# Reading the interface of a minibinder and a head-to-tail stopper

The target is a head-to-tail stopper, a type of protein found where a bacteriophage's head meets its tail. The site consists mainly of strands and neighbouring loops, faced by a 63-residue minibinder with two helices.

Target sequence: MSLYEQSGVIIRPATTTDRYGNKKRDYGDAAERIPVEQLNVQPSGGSTEDTDDKQVTVTGWLLISAPGTTPDLRETDRIEVDGQVLEVTGKPVRWPSPYEMLHIEAQLKEVA

Starting binder sequence: LTNEQYIMNILVLIHLYIMYKKAYNKRKAEGGSKEVIEELRKSLELLKRRIKKALEGLIRANQ

A model of the two together, with the target as the first chain:
Amino acid sequence: MSLYEQSGVIIRPATTTDRYGNKKRDYGDAAERIPVEQLNVQPSGGSTEDTDDKQVTVTGWLLISAPGTTPDLRETDRIEVDGQVLEVTGKPVRWPSPYEMLHIEAQLKEVA
Amino acid sequence: LTNEQYIMNILVLIHLYIMYKKAYNKRKAEGGSKEVIEELRKSLELLKRRIKKALEGLIRANQ
Repeated sequence: MSLYEQSGVIIRPATTTDRYGNKKRDYGDAAERIPVEQLNVQPSGGSTEDTDDKQVTVTGWLLISAPGTTPDLRETDRIEVDGQVLEVTGKPVRWPSPYEMLHIEAQLKEVA
Repeated sequence: LTNEQYIMNILVLIHLYIMYKKAYNKRKAEGGSKEVIEELRKSLELLKRRIKKALEGLIRANQ
């Protein structure tokens, strides 16, 4: 039935200005938390290191929204999925772009 | 990952491949932008690689 069974929470940072005028992103208590549904989040190519001699380490993930859904996931957001907080790397792709069928794909990585 | 999770991930990638293939075929038939058609072709190649890697992961998990 539905292939896109996962849910997540977008963590949208609050933007603040420090004493020196620098903009800072706050992913803590001031951040907006936006529930999203109908996702698939999977390892993206797994480890890029030698897989024959070493333990495979997942370094990145691909987030895929169900067709017909377009969560407003932004480049500076984080997203919590299955109890793990991941950060968006690069710009989420609105697919097909600039096409009629709407869905998003995003690359994610662990927050250090 | 469990075997079930590998299978579900592969199914999602196959579903995307079907969607991208439909879009690719439609744009080619309409005589659409060559840039868009090439972007779709690259996406299809990437999806095939992702499916292969996910399947290899499932196979390794059962060795």

All structures and outcomes here come from computation, not from experiment. Each mutant carries one mutation in the binder and is compared with its parent, the best design so far.

## The first helix and the N-terminus

In what direction, if any, is Asn9Thr predicted to move binding?

Result: Sharply downward. In the first helix, Asn9 hydrogen-bonds to target Asn40 and makes a backbone hydrogen bond with target Gln42. Threonine still touches Gln42, but the bonds disappear and the binder shifts. Its hydroxyl probably cannot stand in for the longer amide.

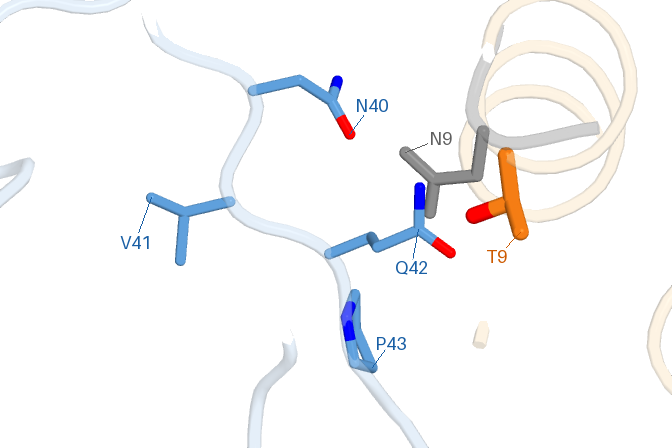
Asn9Thr, with the old side chain in gray, the new one in orange, and target residues including Asn40 and Gln42 in blue. These views use one predicted model apiece and draw its polar contacts as dashes; the discussion ignores those that don't recur across predictions.

Is the Arg27Lys mutant predicted to bind more strongly or more weakly than the parent?

Result: Neither; they are about level. Arg27 rests against target Tyr99, while lysine finds no lasting partner, suggesting that this contact contributes little.

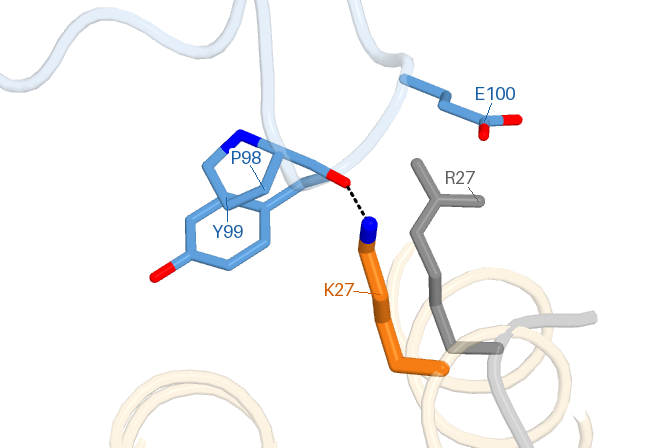
Arg27Lys with target Pro98, Tyr99 and Glu100.

Does Leu11Gln weaken predicted binding?

Result: No, it is essentially unchanged. Both side chains lie against target Leu3, so this contact appears to tolerate a polar residue.

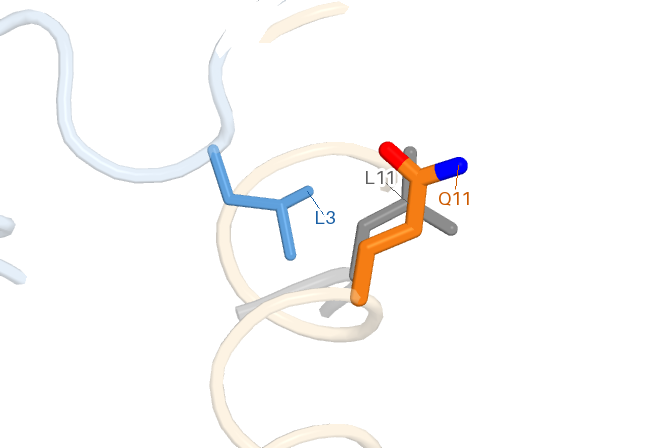
Leu11Gln with target Leu3.

Is Leu1Ile a help, a hindrance or neither for modelled binding?

Result: Neither, really. At the binder's N-terminus, these similar hydrophobic residues both meet target Pro43.

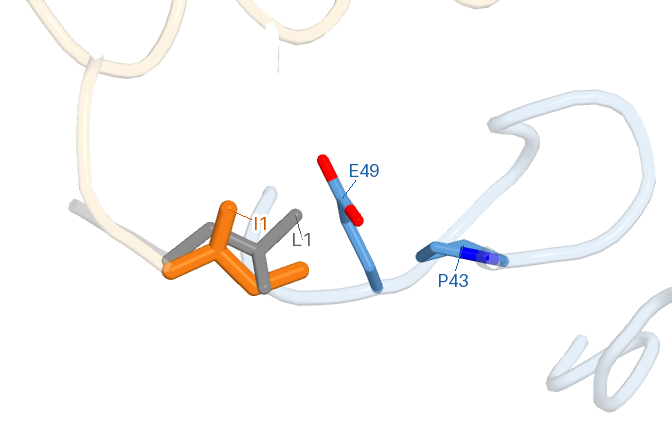
Leu1Ile with target Pro43 and Glu49.

## Both helices against the strands and loops

Which way, if at all, does Tyr20Ile move predicted binding?

Result: Downward. Tyr20, in the first helix, lies against target Trp95 and hydrogen-bonds to both it and target Glu105. Isoleucine touches target Trp95 and Met101 but cannot form those bonds, and hydrophobic contact apparently does not make up for them.

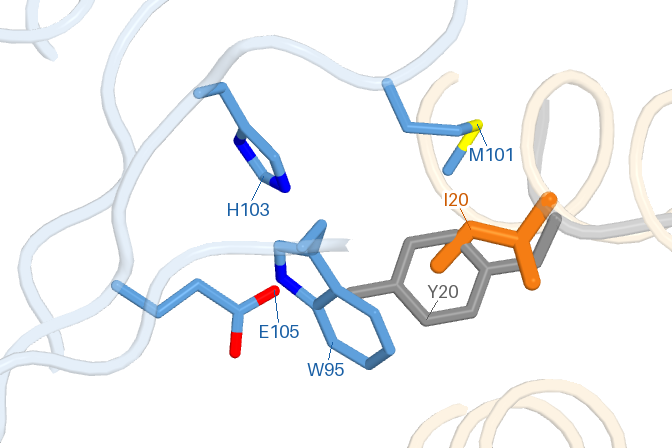
Tyr20Ile with target Trp95, Met101, His103 and Glu105.

Should we expect Val36Glu to bind more strongly or more weakly than the parent?

Result: About the same. Neither residue at this second-helix position holds a steady contact with the target, which may explain why the added charge is tolerated.

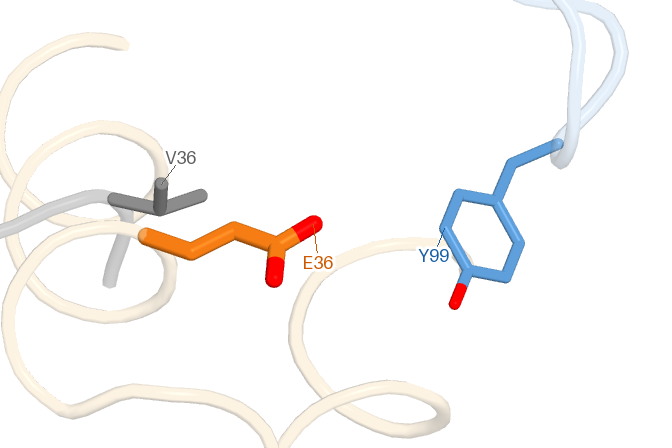
Val36Glu with target Tyr99.

Is Asn9Met predicted to make a weaker binder?

Result: Yes, much weaker. Methionine keeps the contact with target Gln42 but gives up the hydrogen bonds to it and to target Asn40. As with threonine, filling the space seems not to be enough.

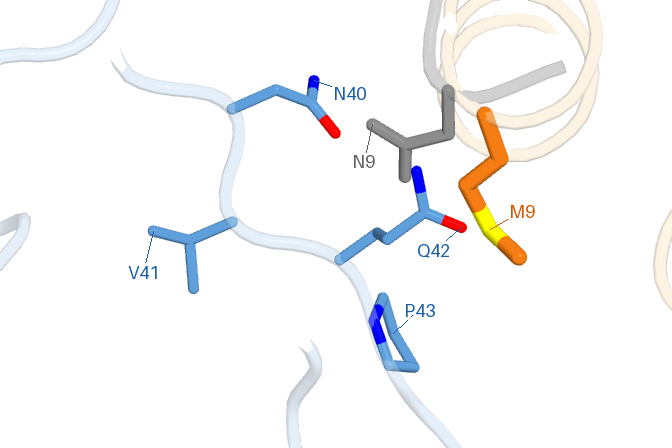
Asn9Met with target Asn40, Val41, Gln42 and Pro43.

What is your verdict on Leu11Pro for predicted binding: help, hindrance or neither?

Result: A major hindrance. Leucine sits against target Leu3, whereas the mutant cannot be placed reliably on the target. Since glutamine is tolerated here, the likely cause is proline's disruption of the helix backbone.

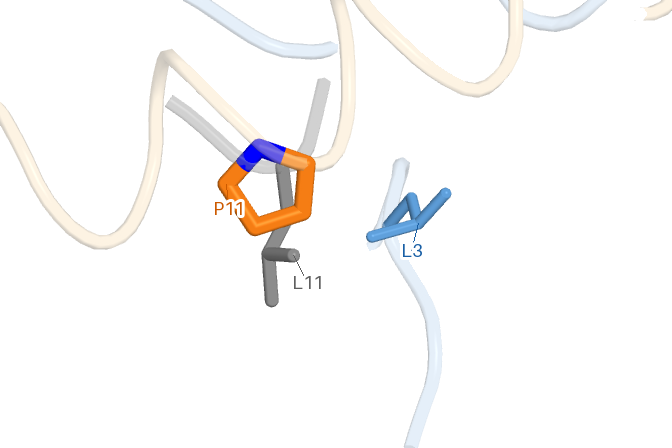
Leu11Pro with target Leu3.

In what direction, if any, does Leu13Ile move computed binding?

Result: Downward. Both residues touch target Gln42 from the first helix, so the contacts do not explain the drop. Isoleucine branches closer to the backbone and may fit less comfortably.

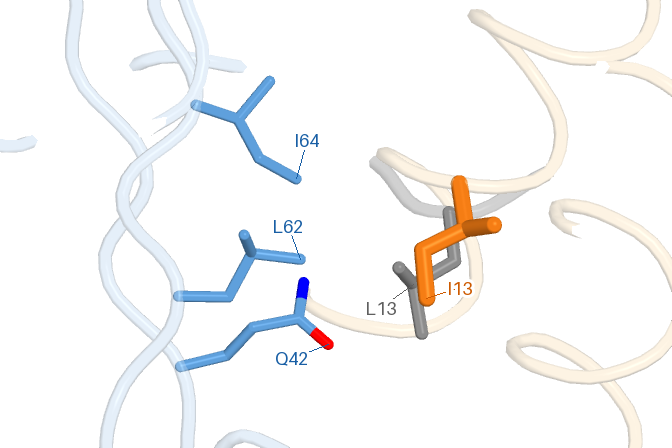
Leu13Ile with target Gln42, Leu62 and Ile64.

Is Leu40Met modelled as a stronger or weaker binder than the parent?

Result: Neither, roughly on par. Leu40, in the second helix, leans on target Trp95. Methionine only grazes that ring, and binder Tyr20 loses its hydrogen bond to it, at little apparent cost.

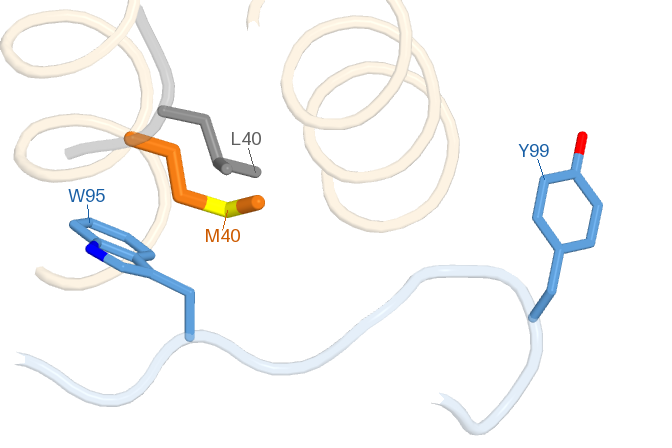
Leu40Met with target Trp95 and Tyr99.

## The middle and far end of the second helix

Does Glu39Ala lower the predicted affinity?

Result: No, it raises it, and this mutant replaces the starting design as the parent. Glu39 has no stable target contact, whereas alanine settles against target Pro96. A small nonpolar side chain plausibly suits that ring better than a charged one.

The binder also shifts. Its Tyr20 gains a hydrogen bond to the backbone of target Trp95, its Leu16 reaches target Pro67, and its Met8 leaves target Leu3. Binder Asn9 trades its earlier hydrogen bonds for a new one to target Gln42. The gain may reflect this whole rearrangement.

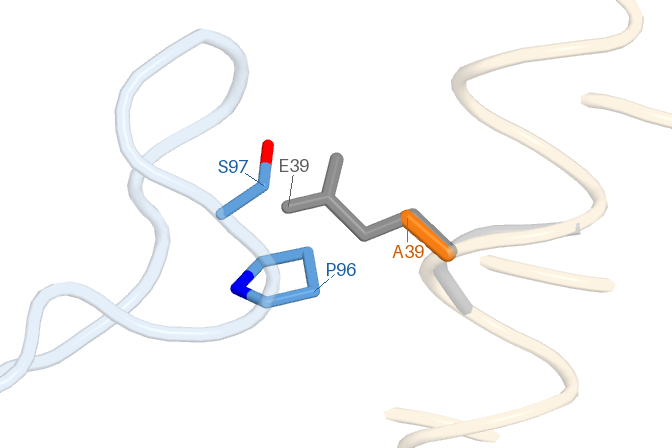
Glu39Ala with target Pro96 and Ser97, the old binder overlaid on the new pose.

Would Arg50Asn be expected to help binding, hinder it or do neither?

Result: Hinder it greatly. In the new parent, Arg50 forms a salt bridge with target Glu105. Shorter, neutral asparagine merely brushes target Ser44 and Leu62. The binder moves, undoing several contacts that came with Glu39Ala, so the charge pair may help hold that arrangement.

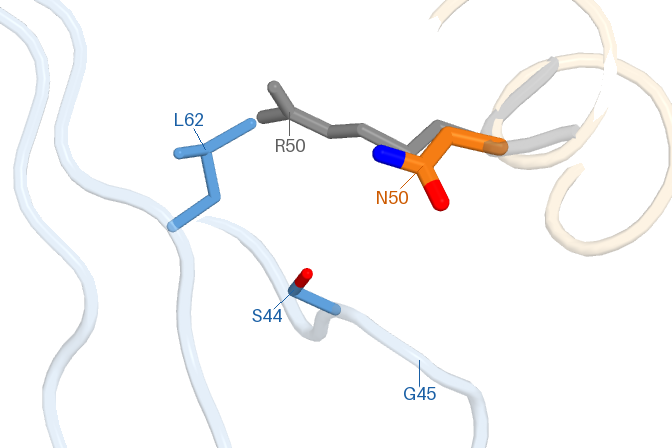
Arg50Asn with target Ser44, Gly45 and Leu62, the old binder overlaid on the new pose.

## The binding face of the first helix

Which way, if either, does Val12Gln send predicted binding?

Result: Far downward. Val12 nestles among target Leu3, Tyr4, Asn40 and Ile64. With glutamine, no dependable bound arrangement emerges, probably because a longer, polar side chain fits this largely hydrophobic pocket poorly.

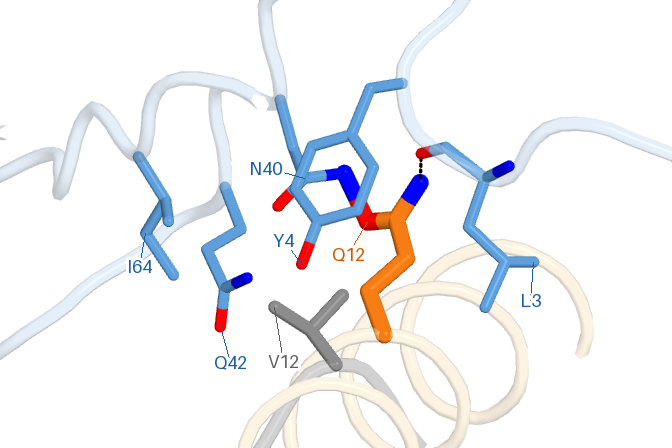
Val12Gln with target Leu3, Tyr4, Asn40, Gln42 and Ile64.

Is Met19Val predicted to be a stronger or weaker binder than the parent?

Result: Stronger, and it joins Glu39Ala in the new parent. Both methionine and valine rest on target Pro67, so the contacts leave the gain unexplained. Valine may make that contact while giving up less flexibility.

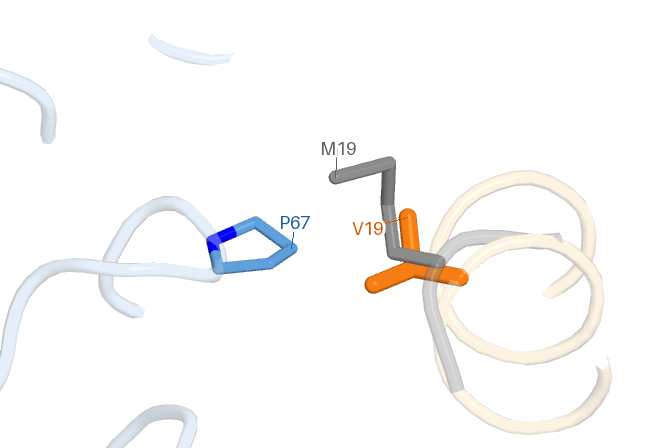
Met19Val with target Pro67.

Does Tyr20Phe weaken modelled binding?

Result: Yes. In this parent, Tyr20 lies among target Trp95, Pro96, Leu102 and His103, hydrogen-bonding to His103 and the Trp95 backbone. Phenylalanine touches target Trp95, Met101 and His103, but the bonds vanish and the binder shifts. Together with the isoleucine mutant, this suggests that the hydroxyl matters.

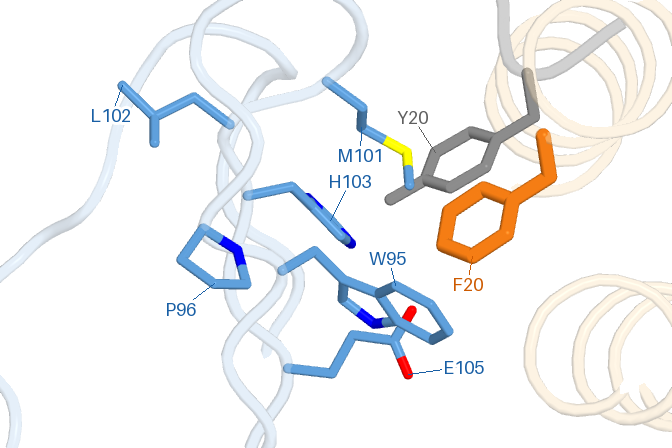
Tyr20Phe with target residues including Trp95, Pro96, Met101 and His103.

For predicted binding, is Val12Tyr a help, a hindrance or neither?

Result: A severe hindrance. Valine here fits against target Leu3, Tyr4 and Ile64, while the tyrosine mutant finds no convincing placement. Like glutamine, tyrosine is larger and has a polar tip, so crowding, polarity or both may be responsible.

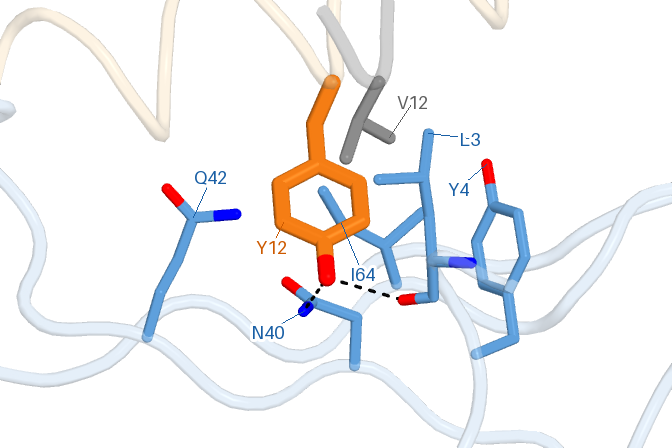
Val12Tyr with target Leu3, Tyr4, Asn40, Gln42 and Ile64.

In what direction, if any, is Asn9Asp expected to move binding?

Result: Downward. Asn9 now presses against target Gln42 and hydrogen-bonds to it. Aspartate hardly reaches that residue, although binder Met8 picks up a contact with it. Aspartate has nearly the same shape as asparagine but is charged and lacks its hydrogen-bond donor, which again points to the amide.

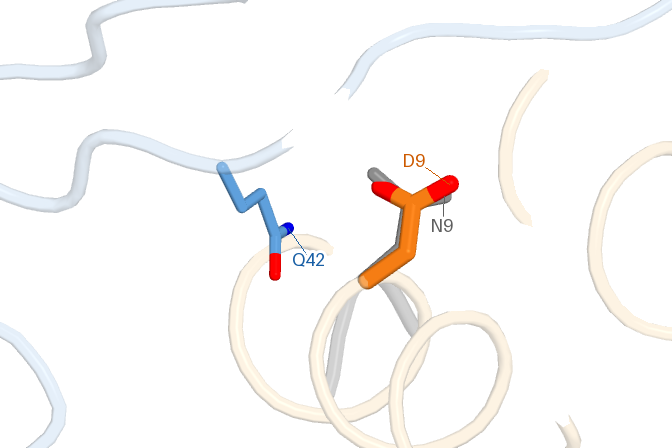
Asn9Asp with target Gln42.

## The interface as a whole

The best design carries Glu39Ala and Met19Val, and its predicted binding is far better than that of the starting design.

Final binder sequence: LTNEQYIMNILVLIHLYIVYKKAYNKRKAEGGSKEVIEALRKSLELLKRRIKKALEGLIRANQ

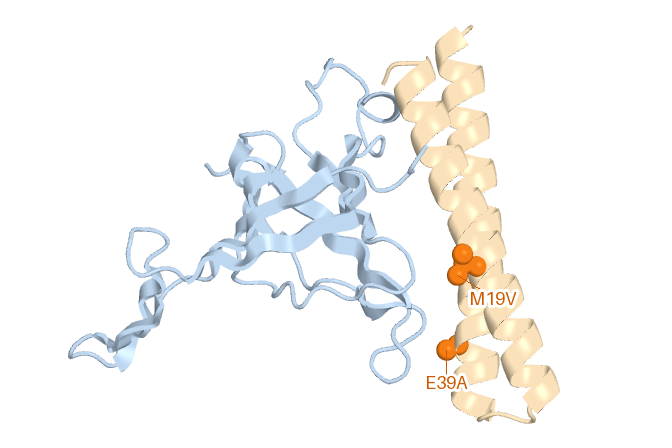
The final complex, with the target in pale blue, the binder in pale orange, and the Glu39Ala and Met19Val side chains as orange spheres.

On the binder's first helix, the predictions favor asparagine at position 9 to hydrogen-bond with target Gln42, and compact, hydrophobic valine at 12 against target Leu3, Tyr4 and Ile64. They prefer leucine to isoleucine at 13, and valine to methionine at 19 beside target Pro67. At 20 they favor tyrosine, whose ring and hydroxyl engage target Trp95 and His103.

On the second helix, they favor small, nonpolar alanine at 39 against target Pro96, and long, positively charged arginine at 50 opposite target Glu105. Binder positions 1, 11, 27, 36 and 40 each tolerate a substitution, at least in the starting design.

The predictions argue against proline at binder position 11, larger polar side chains at 12, and giving up the amide at 9, the hydroxyl at 20 or the salt bridge at 50.